Designing an antibody Fv against TFB5

The target was general transcription and DNA repair factor IIH subunit TFB5 from Eurotiomycetidae.

Target sequence: MPRAVRGVLIECDPSVKAIILKYDEERHDYIVEDLDDDRHLVIKESQLQNLKARLGKELDDKVMQPDESESE

Starting Fv, numbered sequentially along each chain: VH: QVQLQQPGAELVKPGASVKLSCKASGYTSDSYSAHWVKQRPGRGLEWIGRIGIAAGITKYNEKFKSKATLTVDKPSSTAYMQLSSLTSEDSAVYYCARKNWRPPRAFDYWGQGTTVTVSS VL: QAVVTQESALTTSPGETVTLTCRSSTGAVTTSNQANWVQEKPDHLFTGLIGGTSNRVPGVPARFSGSLIGNKAALTITGAQTEDEAIYFCALRYDGPWVFGGGTKLTVL

Co-folded model of the target and the binder:
């Protein structure tokens, strides 16, 4: 029997989903299933913390740009 | 070579249910979803719903939510669609198609369809 | 529900370039609609050509290309061949659900 891959369903903004799709194209290491909608993905449970960290770093870089003002 | 095998025909009585099968062979990737499409004579194609092969998550066209139930059996690589409470409006050809949610993001392979005839 | 509209029929000749279009009732077609093009030949032989607006399915001849033109999705056949005579369906995704167009019958004379 093949081993099941445990997944976590996440909901996120379409722009965040696009970033995750871009990351996953490198090695196909994040996504179990794309629901073919704007806001949902099933992420490998074992990769969720790595994904969050990578997203956090990329989003922090965008907030720190001179013309980004979403933070205080 | 990728194949989606569907039975050719099903004859059913009004009020009954039918379970249609779509057996996939010739590939091993889990990046596909199974989609079901209805075609009636002289009409276009109606999308019924999808089920992901990896996680089994479904989405339905609202028109078909109370009519169709999608399931998948991963060990046999077989997707199923059950149609309930059949009426003459359900007489149609039903296709399964696979869609890759990775590029090319296409409905690349289709079954030859199952003709469902609902007759009293 | 959205309505997807295609030309009902087009006629071309071998060697000519022909463009089929796919319009959405909800507004301009964008890449988020992941436009798909599917060919139907006799006896319900359906084959995918294009997905994600412009991505050719492996094995599909290079004469088939997908794009956005104006507010529509488009399938262009550059140098049509007699075997391209078929019905061509487009499909558009609307945040999960898909809607198929009515199909374009392409005649190659």
């Amino acid at each position: 029997m093949p081993r099941a891959v445990r997944g976590v369903l996440i909901e996120c903004d379409p722009s965040v989903k696009a970033i995750i799709l871009k990351y996953d194209e490198e090695r196909h290491d994040y996504i179990v299933e794309d629901l073919d909608d704007d806001r949902h993905l099933v992420i490998k449970e074992s990769q969720l913390q790595n994904l969050k960290a990578r997203l956090g770093k990329e989003l922090d870089d965008k907030v720190m740009q001179p013309d980004e003002s979403e933070s205080e | 070579q990728v194949q989606l095998q569907q039975p050719g025909a099903e004859l059913v009585k009004p009020g009954a249910s039918v379970k249609l099968s779509c057996k996939a062979s010739g590939y091993t990737s889990d990046s596909y979803s199974a989609h079901w499409v209805k075609q009636r004579p002289g009409r276009g194609l109606e999308w019924i719903g999808r089920i992901g092969i990896a996680a089994g998550i479904t989405k339905y066209n609202e028109k078909f939510k109370s009519k169709a139930t999608l399931t998948v059996d991963k060990p046999s690589s077989t997707a199923y669609m059950q149609l309930s409470s059949l009426t003459s409006e359900d007489s149609a050809v039903y296709y399964c198609a696979r869609k890759n949610w990775r590029p090319p993001r296409a409905f690349d392979y289709w079954g030859q369809g199952t003709t469902v005839t609902v007759s009293s | 529900q959205a309505v997807v509209t295609q030309e009902s029929a087009l006629t071309t000749s071998p060697g000519e370039t022909v463009t089929l279009t796919c319009r959405s009732s909800t507004g301009a077609v964008t890449t988020s609609n992941q436009a798909n093009w599917v060919q139907e030949k006799p006896d319900h032989l359906f084959t995918g050509l294009i997905g994600g607006t412009s991505n050719r399915v492996p094995g599909v001849p290079a004469r088939f290309s997908g794009s956005l033109i104006g507010n529509k999705a488009a399938l262009t056949i550059t140098g049509a061949q007699t075997e391209d005579e078929a019905i061509y369906f487009c499909a558009l995704r609307y945040d999960g659900p898909w809607v198929f167009g009515g199909g374009t019958k392409l005649t190659v004379l």

All structures and binding outcomes described here were computed predictions, and none came from an assay.

Given light D95R, the model expected weaker binding than for the starting Fv, which remained the incumbent. The CDR-L3 aspartate had sat near the like charges of target D37 and D38, but had also hydrogen-bonded to the D38 backbone. Arginine touched D38 without keeping that bond or forming a salt bridge, and heavy K59 lost its packing against target D37. Local fit apparently mattered more than complementary charge.

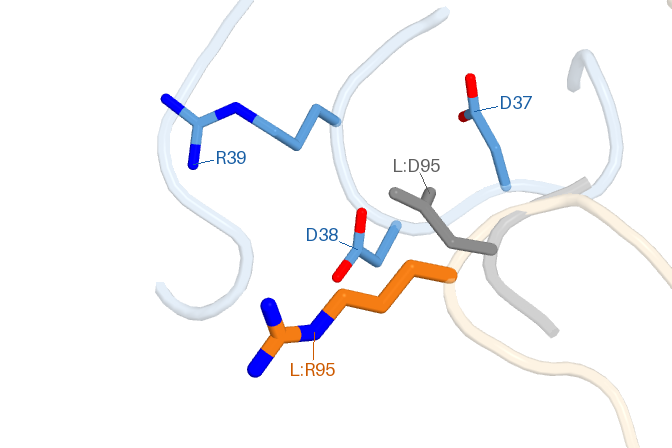
Light D95R is shown with target D37, D38 and R39, with the old side chain gray, the new one orange and target residues blue. The close-ups each come from a single predicted structure, whose polar contacts are dashed; the text follows the consensus of the predictions, so the two can differ.

With heavy R50L+W101H+R102L and light R93N, the target was predicted to be held more weakly, and the swaps were dropped. The three arginines gave up salt bridges to target E33, D24 and D38, respectively. Heavy H101 reached only target D34, whereas tryptophan had covered I31 through D34. New backbone bonds from CDR-H2 to target E33 apparently did not compensate, although no single swap could be blamed.

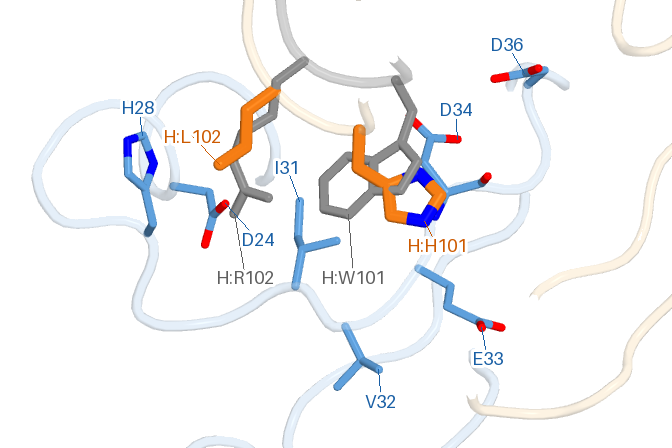
Heavy W101H+R102L is shown with target D24, H28, I31, V32, E33, D34 and D36.

Predicted binding under heavy A55L was about the same, so the incumbent stood. This CDR-H2 alanine had rested against target E33 and made a backbone hydrogen bond to it. Leucine exchanged those interactions for nonpolar contact with target V32 and V42, while heavy A54 lost touch with V32. The gains and losses may have cancelled.

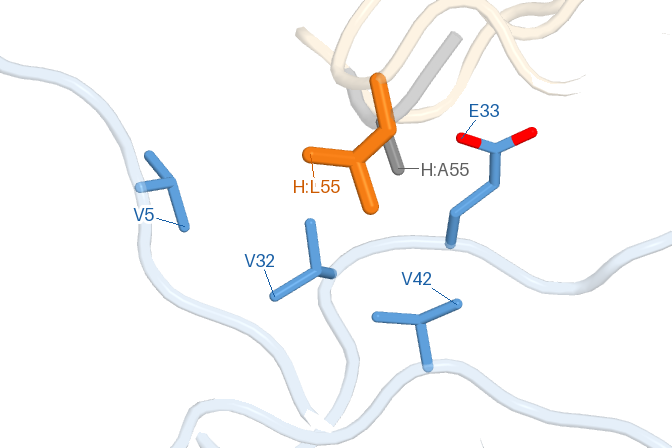
Heavy A55L is shown with target V5, V32, E33 and V42.

Given light G96E, the model expected diminished binding, and the swap was discarded. The CDR-L3 glycine had formed a backbone-to-backbone hydrogen bond with target D36. Glutamate made no stable contact, and neighboring light D95 lost its hold on target D38. A larger, negative residue probably suited this close approach to an acidic loop poorly.

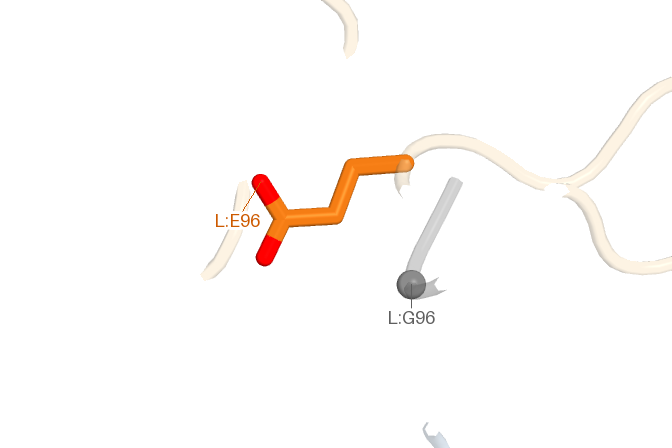
Light G96E is shown with the old binder overlaid on the new pose and no target residue near enough to draw.

With heavy R50N+G52K+I53H+R102W, the target was predicted to be held far more weakly, and the design was set aside. The arginines had formed salt bridges with target E33 and D24, while heavy G52 and I53 had only grazed E33. The new complex could not be modelled reliably, so lost charge pairing and crowding in CDR-H2 were only possible explanations.

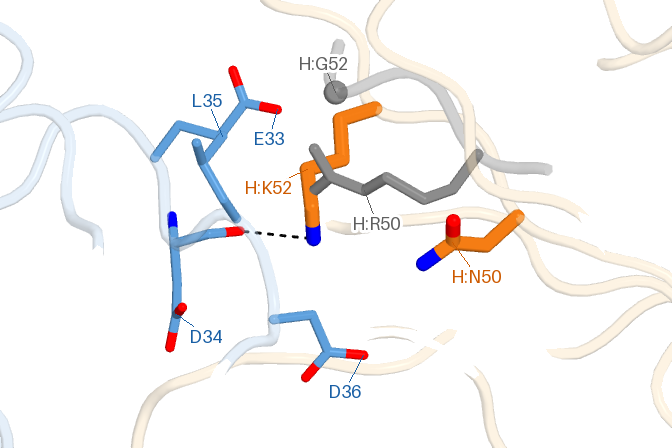
Heavy R50N+G52K is shown with target E33, D34, L35 and D36.

Predicted binding under heavy R50Y+R102F+R105T and light R93I was severely impaired, and the incumbent was retained. These swaps removed the arginines paired with target E33, D24, E25 and D38, respectively. No dependable arrangement of the complex emerged, but stripping so much positive charge from a surface facing acidic residues was a plausible cause.

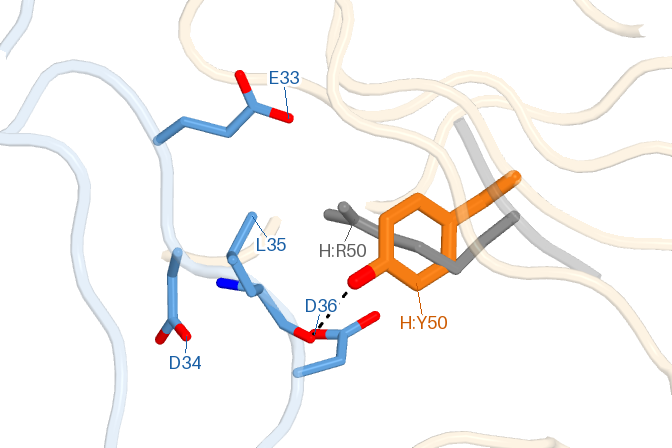
Heavy R50Y is shown with target E33, D34, L35 and D36.

Given heavy K99F, the model expected essentially unaltered binding, and lysine was kept. In CDR-H3, phenylalanine still lay against target D36 but could not reproduce the lysine's salt bridge. That charge pair therefore seemed dispensable in this setting.

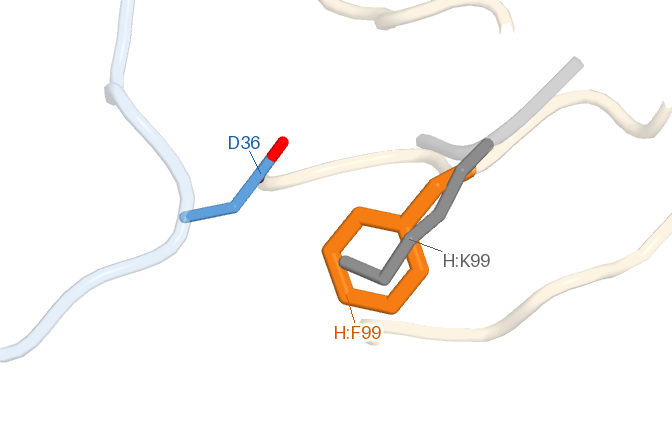
Heavy K99F is shown with target D36.

With heavy R50A+G52A+A55S+R102H, the target was predicted to be held much more weakly, and none of the swaps was kept. The original CDR-H2 residues had all met target E33, while heavy R102 had engaged target D24 and H28. The new placement was too uncertain to assign contacts. Loss of the two arginines again offered a likely, though unisolated, explanation.

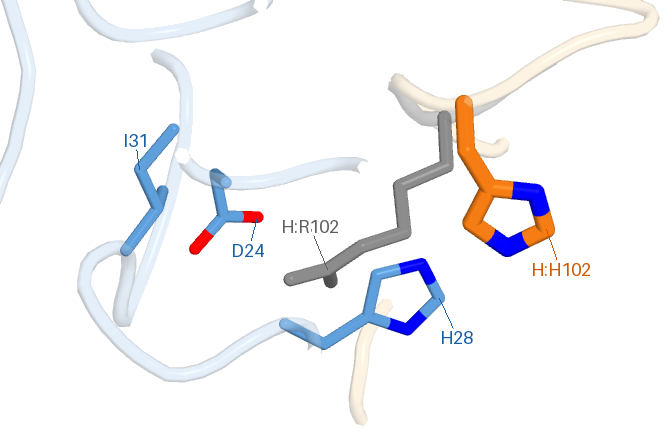
Heavy R102H is shown with target D24, H28 and I31, with the variant overlaid on the earlier design's pose.

Predicted binding under heavy R50Y alone was impaired, so arginine stayed. It had formed a salt bridge with target E33, bonded to the D34 backbone and rested against L35. Tyrosine instead bonded to the L35 backbone and touched D36. Light R93 and W98 gained polar contacts with target D36, but heavy K59 and K99 lost packing. A long, positive side chain apparently suited this acidic stretch better than a neutral ring.

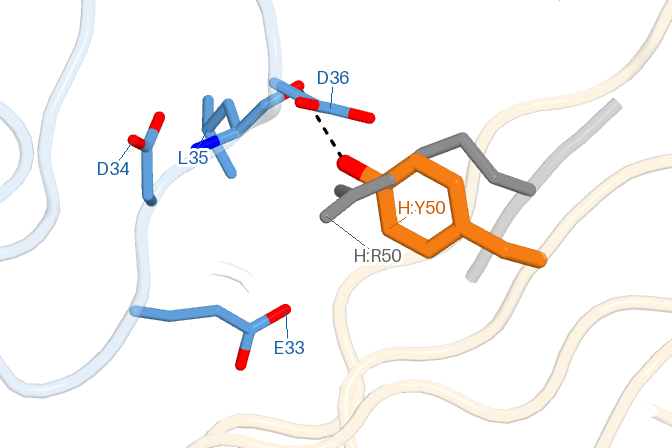
Heavy R50Y is shown with target E33, D34, L35 and D36.

Given heavy W101F, the model expected improved binding, and this design became the incumbent. The smaller CDR-H3 ring kept contact with target I31, E33 and D34 but left V32. Backbone hydrogen bonds appeared from heavy G56 and Y57's predecessor, I57, to target E33, and heavy R102 bonded to the target I31 backbone. Although heavy K99 and light R93 each lost an interaction with target D36, phenylalanine may have let the heavy-chain loops settle closer to the target strand.

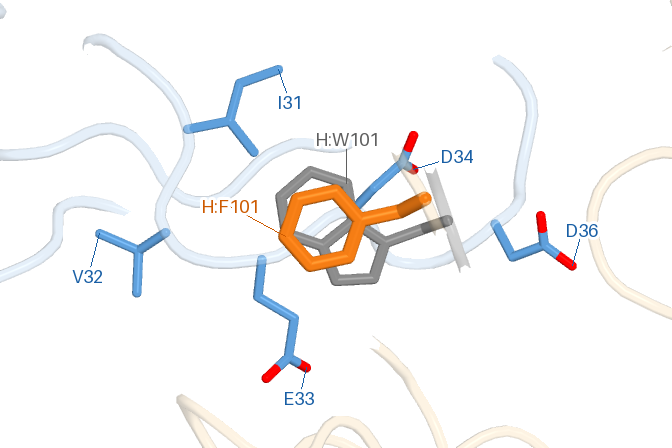
Heavy W101F is shown with target I31, V32, E33, D34 and D36.

With heavy I53V, the target was predicted to be held about as tightly, and the incumbent was unchanged. Both side chains only brushed target E33, so shortening this CDR-H2 residue probably removed little of use.

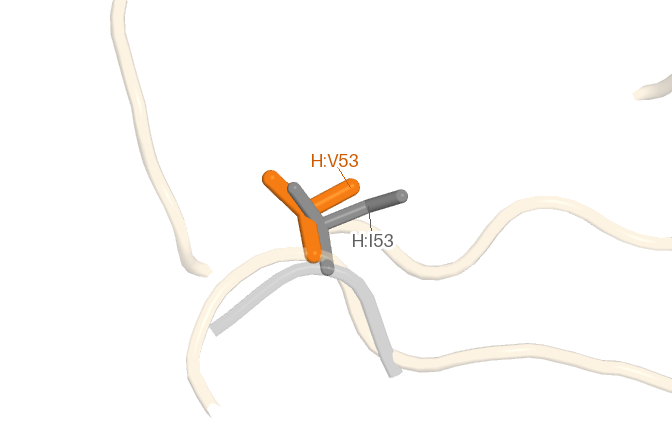
Heavy I53V is shown with no target residue near enough to draw.

Predicted binding under heavy G52S+I57V+K59L+K99N was greatly impaired, and the design was dropped. Heavy I57 and K59 had flanked target L35, and the lysines had paired with target D37 and D36. No reliable structure was obtained. Because heavy K99F had been tolerated earlier, losing that charge alone seemed an insufficient explanation.

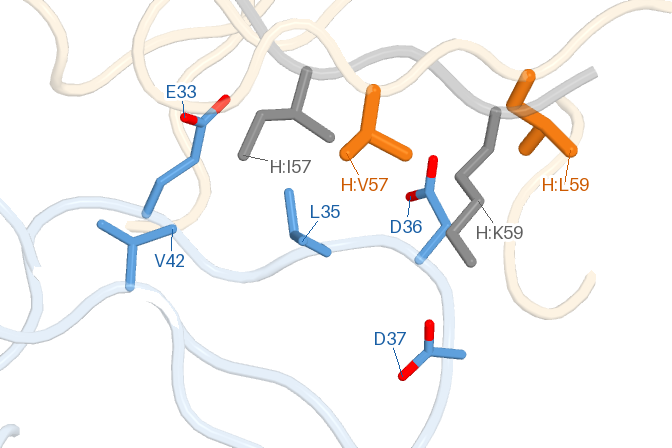
Heavy I57V+K59L is shown with target E33, L35, D36, D37 and V42.

Given heavy P103M, the model expected little change in binding, and proline was retained. The CDR-H3 proline had leaned against target E25, whereas methionine found no lasting partner. That contact appeared to contribute little.

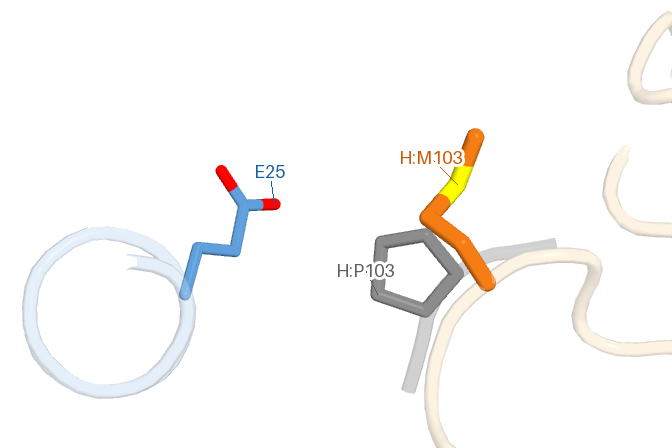
Heavy P103M is shown with target E25.

With heavy I57Y, the target was predicted to be held more tightly, and the swap was carried into a new incumbent. Isoleucine had touched target L35 and made a backbone hydrogen bond to E33. Tyrosine preserved both interactions and also lay against target L9, E33 and V42. Its broad ring probably covered a hydrophobic patch that isoleucine had reached only at the edge.

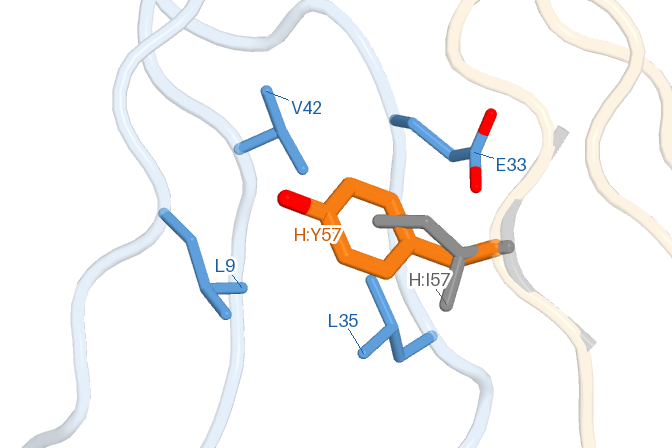
Heavy I57Y is shown with target L9, E33, L35 and V42.

Predicted binding under heavy D30T was essentially preserved, and the swap was not adopted. Aspartate and threonine alike barely reached target V32 from CDR-H1, consistent with a peripheral position where charge mattered little.

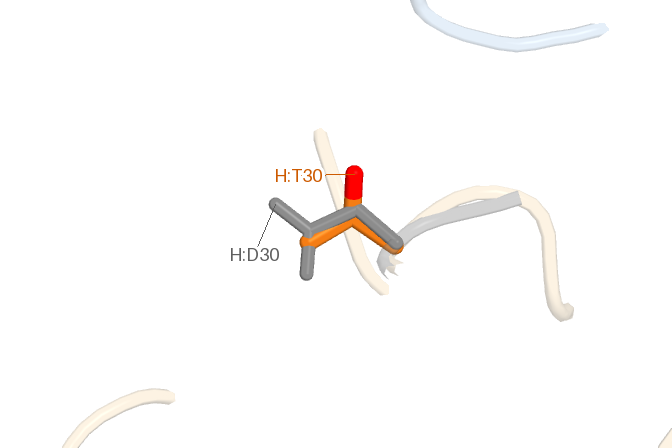
Heavy D30T is shown with no target residue near enough to draw.

Given heavy D30T+A55V+K99R and light Q34Y, the model expected improved binding, and all four swaps entered the incumbent. Heavy T30 still grazed target V32, heavy V55 kept alanine's interactions with target E33, and heavy R99 kept the salt bridge to target D36. In CDR-L1, light Y34 just reached target L21, where glutamine had made no stable contact. Heavy R50 lost its salt bridge to target E33 and moved against D36. These modest changes did not clearly explain the gain, and no swap could be credited individually.

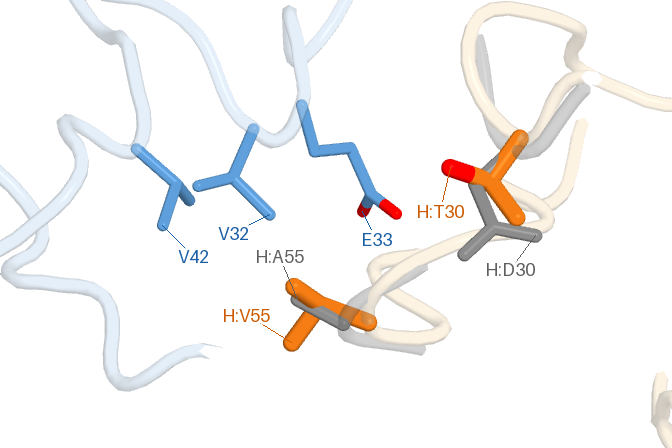
Heavy A55V+D30T is shown with target V32, E33 and V42.

With heavy R50N+F101Y+R105Y and light W98H, the target was predicted to be held far more weakly, so the incumbent stood. Heavy N50 only skimmed target L35 and D36, losing arginine's salt bridge to D36 and bond to the D34 backbone. Heavy Y105 reduced a salt bridge with target E25 to a hydrogen bond. Heavy Y101 bonded to the target V32 backbone, and light H98 kept tryptophan's bond to target D36. Other residues gained contacts with D36, but light G96 lost its backbone bond there. The missing arginines were plausible contributors, though their effects were not separated.

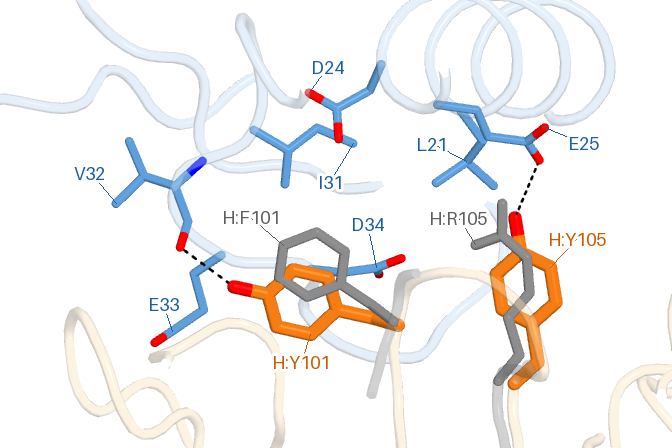
Heavy F101Y+R105Y is shown with target L21, D24, E25, I31, V32, E33 and D34.

Predicted binding under heavy V55P was impaired, and valine was kept. Proline touched target E33 and V42 but, lacking an amide hydrogen, lost the backbone bond to E33. Heavy A54 also lost its bond to target E33 and its contact with V32, although heavy R50 regained its E33 salt bridge. Since leucine had earlier shed the bond at heavy position 55 without penalty, the wider disturbance of CDR-H2 was the likelier cause.

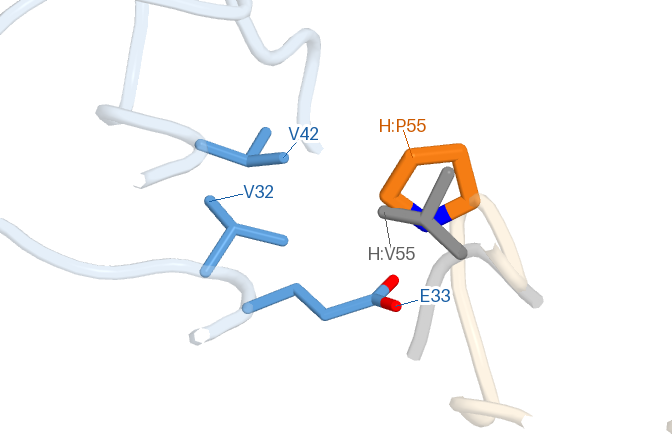
Heavy V55P is shown with target V32, E33 and V42.

The best design carried heavy D30T+A55V+I57Y+K99R+W101F and light Q34Y. It was predicted to bind far better than the starting Fv, with a confidently modelled interface.

Final Fv: VH: QVQLQQPGAELVKPGASVKLSCKASGYTSTSYSAHWVKQRPGRGLEWIGRIGIAVGYTKYNEKFKSKATLTVDKPSSTAYMQLSSLTSEDSAVYYCARRNFRPPRAFDYWGQGTTVTVSS VL: QAVVTQESALTTSPGETVTLTCRSSTGAVTTSNYANWVQEKPDHLFTGLIGGTSNRVPGVPARFSGSLIGNKAALTITGAQTEDEAIYFCALRYDGPWVFGGGTKLTVL

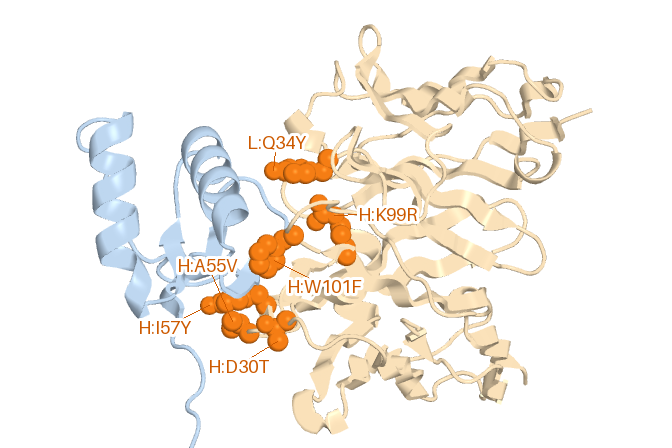
The whole final complex is shown with the target pale blue, the binder pale orange and side chains differing from the start as orange spheres.

Overall, the predictions favored aromatic rings of suitable size along the target strand: phenylalanine at heavy 101 over target I31 through D34, and tyrosine at heavy 57 over target L9, L35 and V42. They also favored a CDR-H2 backbone able to hydrogen-bond to target E33, and glycine at light 96 beside target D36. Positive side chains met the surrounding acids, with heavy R50 and R99 at target D36, heavy K59 at D37, heavy R102 at D24, heavy R105 at E25 and light R93 at D38. Of these, only heavy R50 was shown by a single swap to matter, while heavy 99 tolerated phenylalanine. Heavy 30, 53 and 103 accepted the alternatives tried. The predictions argued against removing several positive residues together, placing proline at heavy 55 or glutamate at light 96, and trading the hydrogen-bonding light D95 for arginine on charge alone.